# Fitting a minibinder to a helix of a DUF721 protein

An exposed helix poses an awkward chemical problem. Its greasy side chains favor burial, while the charged and polar groups beside them need water or a suitable partner. The site considered here, on a DUF721 domain-containing protein from unclassified Candidatus Peregrinibacteria, has just this mixture: valine and isoleucine lie among glutamate, lysine and histidine, with a short strand nearby.

The target sequence is: MTKAANRYGVGKEIQAVKICHDFSQMIPVLFYDKETPEKYIKPAYFKKDMLVIEVESPAWAQEIIMRKPQIIDEMNKKAGRQIIKSLRTQLR

The starting design, an 89-residue minibinder, is: MKRRARRAASAFAELVLEVLGDDPTFQRLARAILSIVEEAPDGEPDPEADRRVIRAMRRSIRRAKRKGYDYLERHLRRWLRLFERAAAA

Here is the predicted structure of the unmutated complex.
């Protein structure tokens, strides 16, 4: 993240966008055992160290919840630091 | 280039470089925007520079849409709107 972005307050937005984008790209890897998981799981937003994930059904919410530690760990590894501290799901 | 428009263009380009910089097309478009911002006089209207920035922004947005980067596309469109409003003000 650039110094200019941080100085003008956009660094927080860029961080949130990057986390959500990276999550979108990791969905097929994180749910390799599911057919087309990216159709049913989408990032909603990242705020206050919490990644909020939009899902199409309660069954998909359960899949996210069951894999929560793995998702957080893999996303933080990709980010190179402990930036995500919690996950939450919401229905579309 | 008006000051608020300059900030919006820079923010757009920085977002693209940070998130998508490994893609040569996105990198080229973002760097083009930064070059225009650097060359344009600060604080003065520059409609030609503004048009060139908007064209590069729209190309970036179209590529994001083609790649299925829905979340990113929404944010890039927000920065385009901010730029357009600032340039017209």
């Amino acid at each position: 993240m650039t110094k200019a972005a941080n100085r003008y307050g956009v660094g927080k937005e860029i961080q949130a966008v990057k986390i959500c984008h990276d999550f979108s790209q990791m969905i097929p890897v994180l749910f390799y055992d599911k057919e087309t998981p990216e159709k049913y799981i989408k990032p909603a937003y990242f705020k206050k160290d919490m990644l909020v994930i939009e899902v199409e059904s309660p069954a998909w919410a359960q899949e996210i919840i069951m894999r929560k530690p793995q998702i957080i760990d893999e996303m933080n590894k990709k980010a190179g630091r402990q930036i995500i501290k919690s996950l939450r799901t919401q229905l579309r | 280039m008006k000051r608020r428009a300059r900030r919006a263009a820079s923010a757009f380009a920085e977002l693209v470089l940070e998130v998508l910089g490994d893609d040569p097309t996105f990198q080229r478009l973002a760097r083009a925007i930064l070059s225009i911002v650097e060359e344009a006089p600060d604080g003065e209207p520059d409609p030609e520079a503004d048009r060139r920035v908007i064209r590069a922004m729209r190309r970036s947005i179209r590529r994001a849409k083609r790649k299925g980067y829905d979340y990113l596309e929404r944010h890039l469109r927000r920065w385009l709107r901010l730029f357009e409003r600032a340039a017209a003000a």

All structures and binding changes here are computed, not measured, and reflect how a structure prediction model rates each variant's interface. Each step makes a mutation in the incumbent, the best design so far, and is judged against it.

## Y71G

Tyr71, on the binder's fourth helix, rests against the target's Val17, Cys20 and Pro43. What happens when it becomes glycine?

Predicted binding is far weaker, and the starting design stays. The variant cannot be placed reliably on the target. The ring probably supplies an important bridge between the target's helix and strand, and glycine may also loosen the binder's own helix.

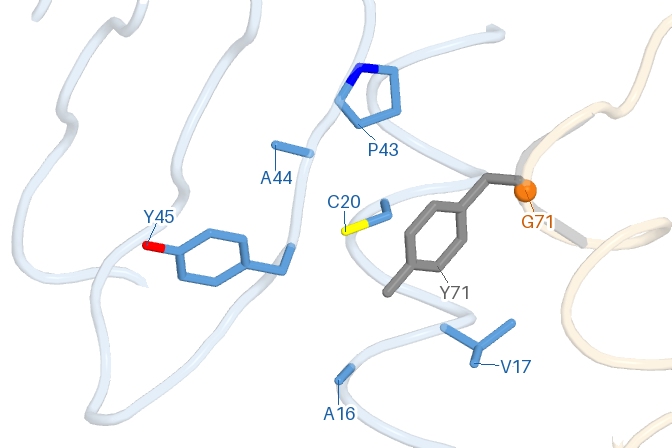
Y71G laid onto the earlier design's pose, with the old side chain gray, the new residue orange and target residues, including Val17, Cys20 and Pro43, blue. Here and below, any dashes link polar atoms that lie close in one sampled model; only those that persist from model to model count as bonds in the text.

## R78N

Farther along that helix, the binder's Arg78 forms a salt bridge with target Glu13. How does a short, neutral asparagine compare?

Predicted binding is about the same, so the mutation is not kept. Asn78 makes no lasting contact with the target, which suggests that the salt bridge adds little in this design.

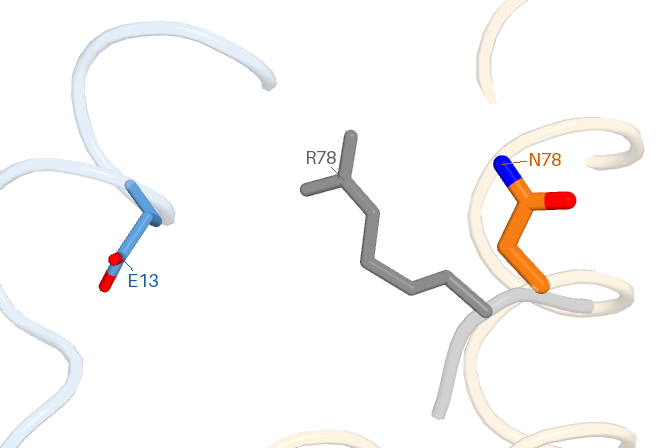
R78N beside the target's Glu13.

## E18M

Glu18, on the binder's first helix, lies against the target's nonpolar Ile14. What does methionine do in its place?

The predicted effect is neutral, and glutamate stays. Met18 touches the same isoleucine, so this contact may need only the carbon stretch that both side chains offer.

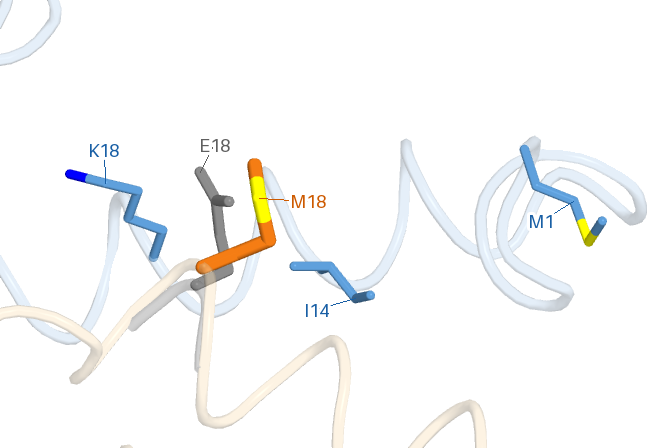
E18M with the target's Met1, Ile14 and Lys18.

## L15Y

Leu15, also on the binder's first helix, nestles against target Ile14 and Val17. How does tyrosine fare here?

The mutation is expected to hurt badly and is dropped. No dependable bound arrangement emerges. A plausible reason is that the long, rigid ring cannot fit the space that leucine occupies.

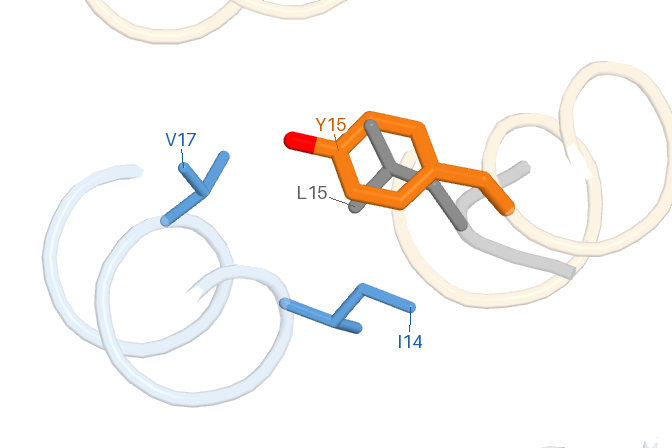
L15Y next to the target's Ile14 and Val17.

## R78S

What if the binder's Arg78, still paired with target Glu13, shrinks to serine?

There is no appreciable change in predicted binding, and the incumbent stands. Like asparagine, serine has no consistent partner on the target, again implying that the starting design can do without this charge pair.

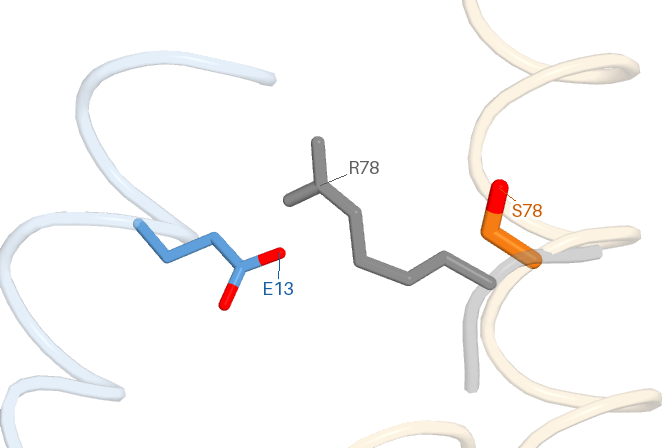
R78S with the target's Glu13.

## L15F

Phenylalanine offers tyrosine's ring without the hydroxyl. What does it do in place of binder Leu15, which meets target Ile14 and Val17?

Predicted binding is much weaker, so leucine remains. Once more the binder's placement is uncertain. Since a purely nonpolar ring also fares poorly, size and shape are likelier explanations than polarity.

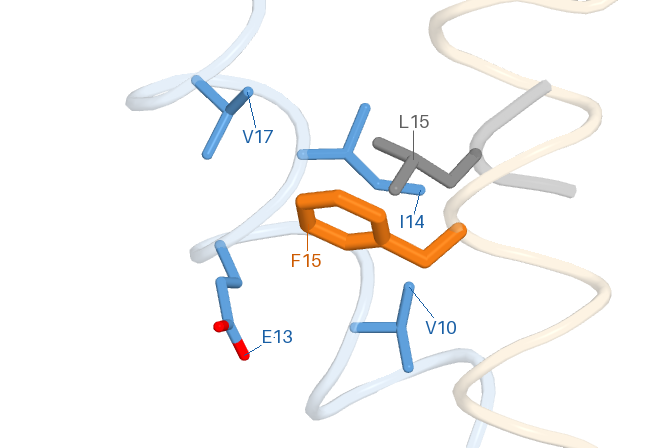
L15F among the target's Val10, Glu13, Ile14 and Val17.

## R7E

Near the start of the first helix, the binder's Arg7 leans on target Tyr8. What follows when glutamate reverses its charge?

Predicted binding is far stronger, and the R7E variant becomes the incumbent. Glu7 still touches Tyr8, but contacts shift elsewhere. Binder Val19 reaches target Val17, binder Leu20 meets target His21, and binder Tyr71 gains a hydrogen bond to that histidine. Meanwhile, the binder's Tyr69 and Tyr71 leave the target's Gln25 and Val17, respectively.

Both the binder's opening stretch and the target's are positively charged, so glutamate may ease repulsion and let the binder settle differently.

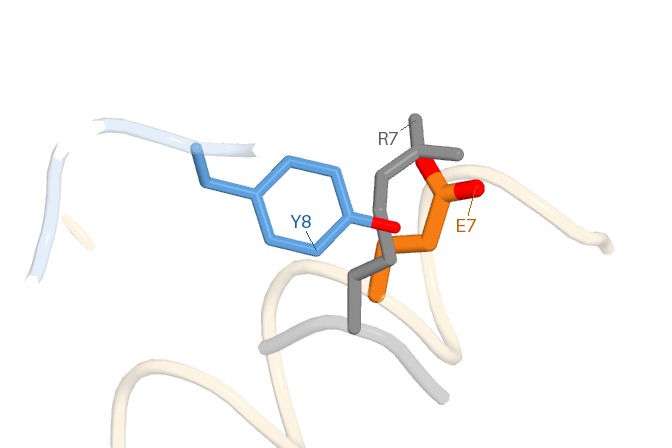
R7E alongside the target's Tyr8.

## A11L

Ala11, on the binder's first helix, only grazes target Val10. What comes of extending it to leucine?

The predicted effect is strongly negative, and alanine is retained. Leu11 does sit against Val10, but several contacts revert to their earlier pattern: binder Tyr71 loses its hydrogen bond to target His21, and binder Val19 leaves target Val17. The added bulk seems to gain a local contact at the expense of the overall fit.

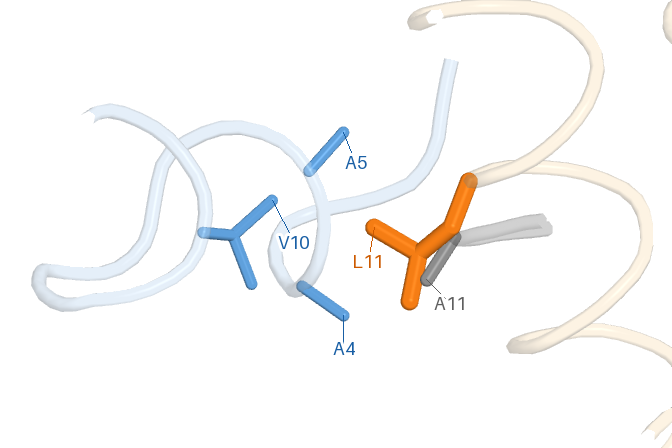
A11L with the target's Ala4, Ala5 and Val10.

## Y71K

In the incumbent, binder Tyr71 contacts target Cys20, His21, Ser24 and Pro43, with a hydrogen bond to His21. How does lysine behave there?

This mutation is expected to hurt greatly and is set aside. Lys71 hydrogen-bonds to the backbone of target Ala44, while binder Arg74 loses its own bond there. The binder's Val19 and Leu72 also part from target Val17. A flexible, charged chain is probably a poor substitute for the ring's broad surface.

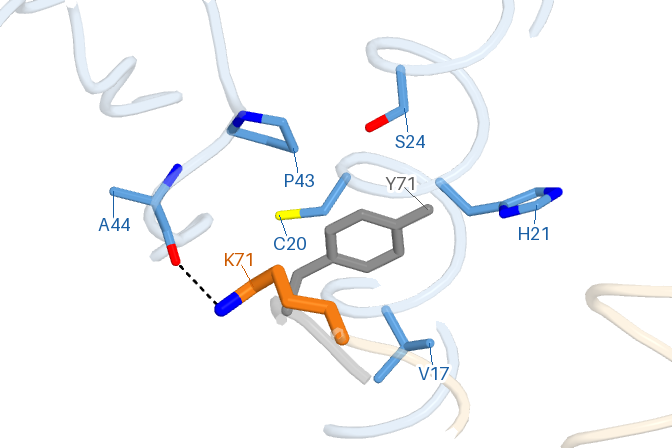
Y71K amid target residues including Cys20, His21, Pro43 and Ala44.

## Y71N

Binder Tyr71 both spans the target's Cys20 and Pro43 and hydrogen-bonds to its His21. What about asparagine, which is polar but much shorter?

Predicted binding is weaker, leaving the incumbent in place. Asn71 merely brushes target Val17, Cys20, Pro43 and Ala44. Binder Ala11 gains contact with target Val10, but the neighboring contacts lost with lysine disappear again. Asparagine appears too small to fill the site.

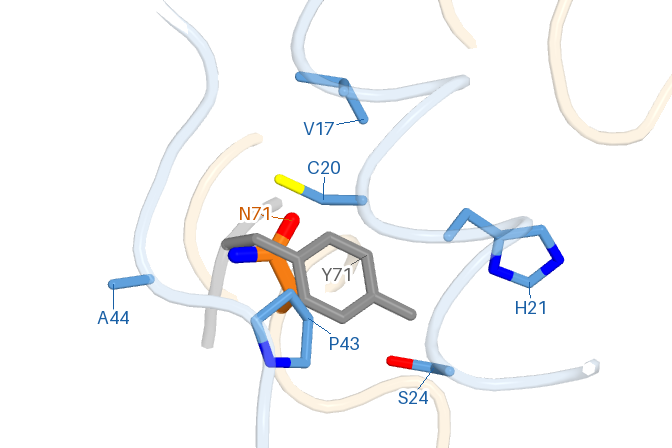
Y71N with the target's Val17, Cys20, His21, Ser24, Pro43 and Ala44.

## E18W

The binder's Glu18 still lies on target Ile14. What does a large tryptophan make of that position?

The predicted effect is negative, so it is not adopted. Trp18 keeps the Ile14 contact, and binder Tyr71 regains target Val17. These contacts do not explain the decline, though the ring may be too bulky where slender methionine is tolerated.

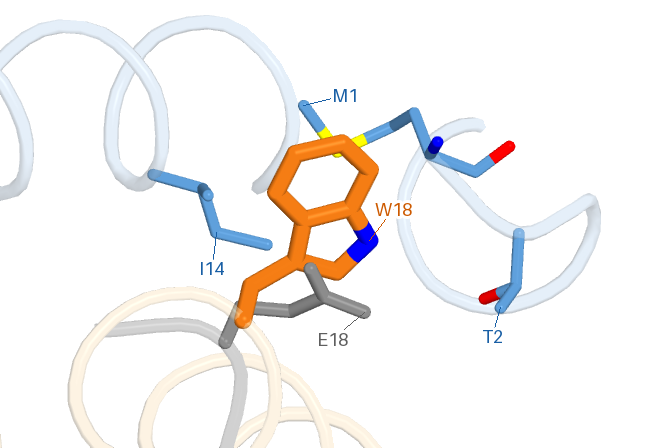
E18W near the target's Met1, Thr2 and Ile14.

## R78L

In this incumbent, binder Arg78 only skims target Glu13. What is the effect of a nonpolar leucine?

Predicted binding becomes far weaker, and arginine stays. Leu78 has no persistent target contact. Elsewhere, binder Glu14 forms a salt bridge with the target's Arg7, and binder Tyr71 returns to target Val17. The binder may be sitting differently, but the contacts give no clear reason for so large a drop.

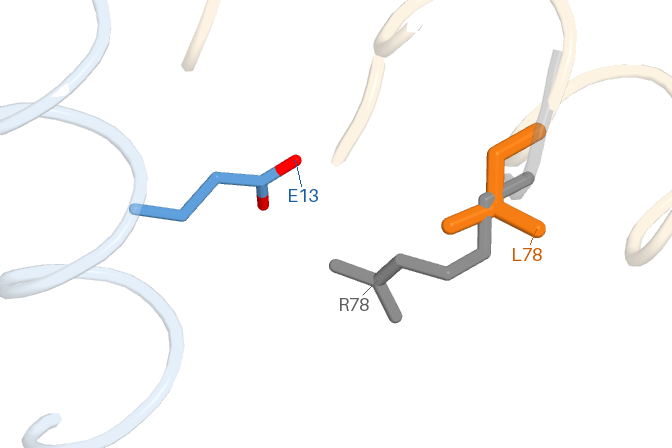
R78L and the target's Glu13.

## R78Q

Glutamine is polar and fairly long, but uncharged. How does it compare with binder Arg78 at the edge of target Glu13?

It is expected to hurt, and the incumbent holds. Gln78 makes a similarly faint contact with Glu13. Arginine's charge may help at a distance, but any such benefit would depend on context, since asparagine and serine make little difference before R7E.

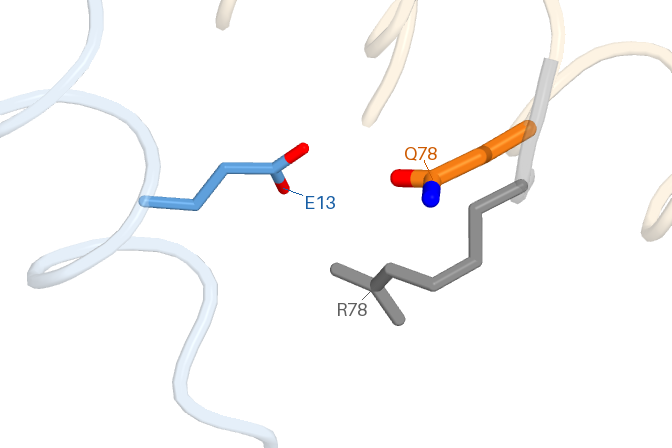
R78Q close to the target's Glu13.

## E18K

What happens when binder Glu18, the neighbor of target Ile14, takes the opposite charge as lysine?

Predicted binding holds level, and the mutation is not carried forward. Lys18 maintains the Ile14 contact. Taken with methionine and tryptophan, this suggests that a slim, flexible shape matters more here than charge.

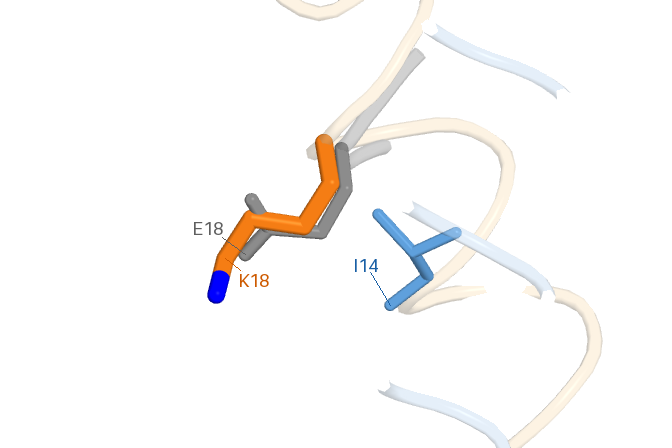
E18K beside the target's Ile14.

## Y71F

Binder Tyr71 lies among target Cys20, Ser24 and Pro43 and hydrogen-bonds to target His21. What results from removing only its hydroxyl?

The variant has weaker predicted binding, so tyrosine is kept. Phe71 touches target Val17, Cys20 and Pro43, but no longer His21 or Ser24. Among other shifts, the binder's Val19 and Leu20 lose the contacts they gain with R7E. The hydroxyl likely helps to orient the ring, and with it the surrounding interface.

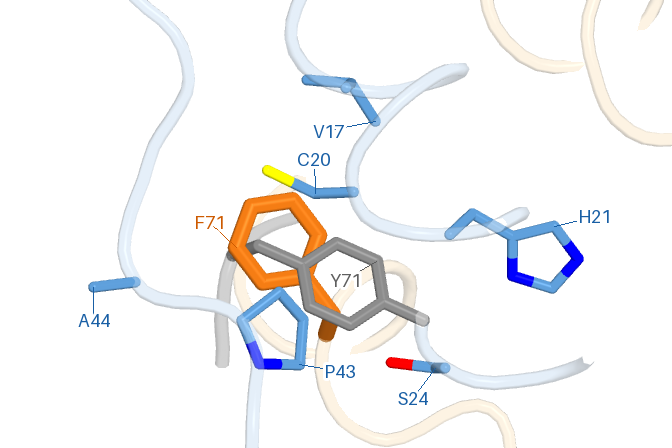
Y71F with target residues including Val17, Cys20, His21 and Pro43.

## R74P

Arg74, in the binder's fourth helix, donates a hydrogen bond to the backbone of target Ala44. How does proline fare instead?

The predicted effect is negligible, and the incumbent is unchanged. Pro74 has no regular contact with the target, so the bond looks dispensable. Proline often disrupts helices, but no net penalty shows here.

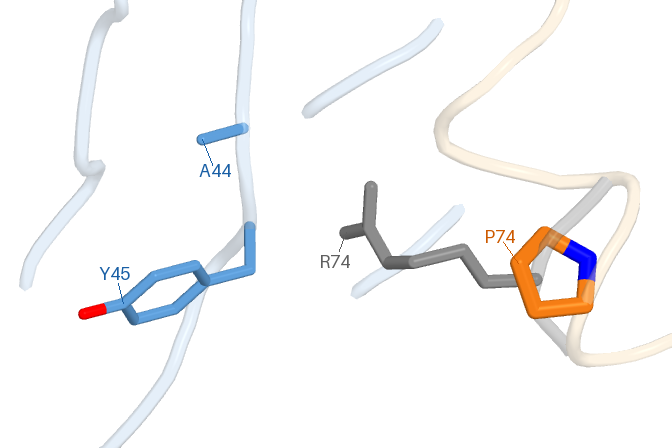
R74P by the target's Ala44 and Tyr45.

## R74W

And if tryptophan replaces binder Arg74, with its bond to the target's Ala44 backbone?

Predicted binding weakens, and the mutation is discarded. Trp74 does not engage the target consistently either. Because proline gives up the same bond without a penalty, the cause may be tryptophan's bulk, though the contacts do not show how.

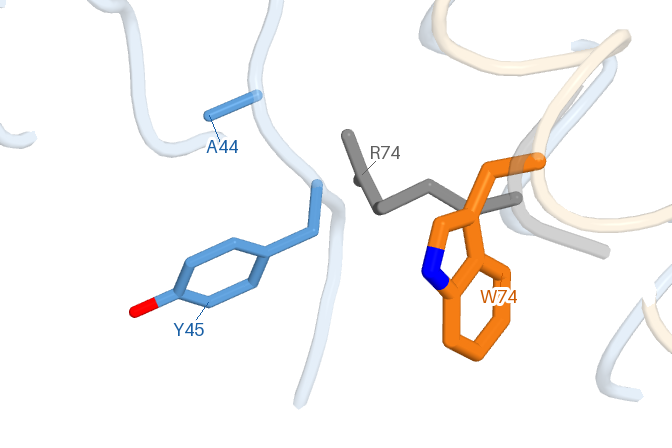
R74W with the target's Ala44 and Tyr45.

## G21P

The binder's Gly21 sits in the loop after the first helix and makes no sustained target contact. What does proline change?

The mutation is expected to help, and it joins R7E in a new incumbent. Pro21 also stays clear of the target, so contacts do not account for the gain. Proline restricts backbone motion and may steady the binder's nearby Val19 and Leu20, which do meet the target.

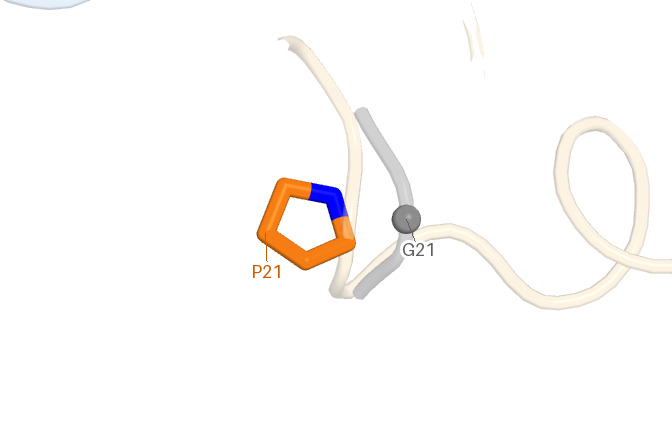
G21P, with no target residue near enough to be drawn.

## S10E

Ser10, on the binder's first helix, has no stable partner on the target. What does a glutamate bring?

Predicted binding is essentially unchanged, so serine stays. Glu10 makes glancing contact with the target's Arg7, while binder Trp79 loses touch with target Val10. The opposite charges are perhaps too loosely paired to add much.

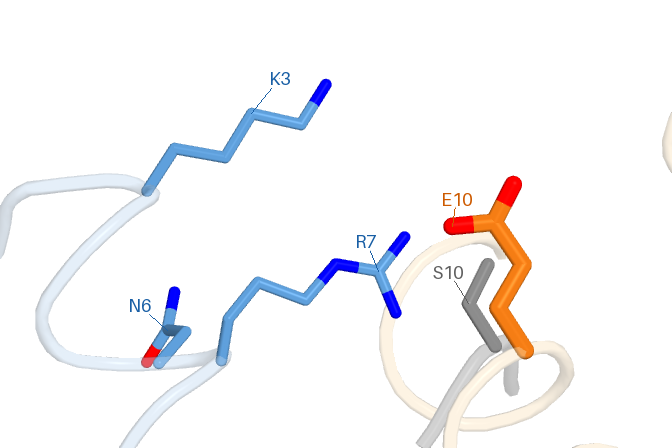
S10E near the target's Lys3, Asn6 and Arg7.

## R7E/G21P

The best design overall carries R7E/G21P, and its predicted binding is far stronger than the starting design's.

Its sequence is: MKRRAREAASAFAELVLEVLPDDPTFQRLARAILSIVEEAPDGEPDPEADRRVIRAMRRSIRRAKRKGYDYLERHLRRWLRLFERAAAA

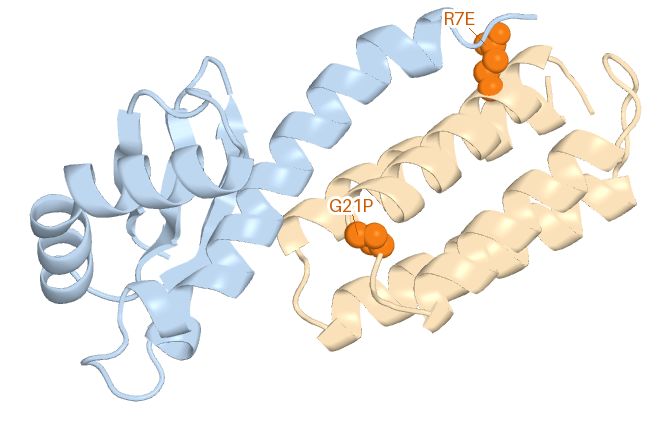
The whole final complex, with the target pale blue, the binder pale orange and the R7E/G21P side chains as orange spheres.

## What this target wants from a binder

In the confidently modelled final interface, the binder's first and fourth helices share the work. Binder Leu15, Val19 and Leu72 cover the target's Ile14 and Val17 patch. Binder His75 and Trp79 hydrogen-bond to target Glu13, which also forms a salt bridge with binder Arg78. Of these binder residues, only Leu15 and Arg78 are tested by mutation.

The predictions favor tyrosine at binder position 71, with a ring against target Cys20 and Pro43 and a hydroxyl for target His21. Elsewhere on the binder, they favor leucine at 15, a small side chain at 11, glutamate over arginine at 7 and proline over glycine at 21. Once Glu7 is present, arginine is preferred at 78. Position 18 accepts flexible side chains of either charge or none.

They argue against aromatic rings at binder position 15, extra bulk at 11, tryptophan at 18 or 74, leucine or glutamine at 78, and every replacement tried for Tyr71.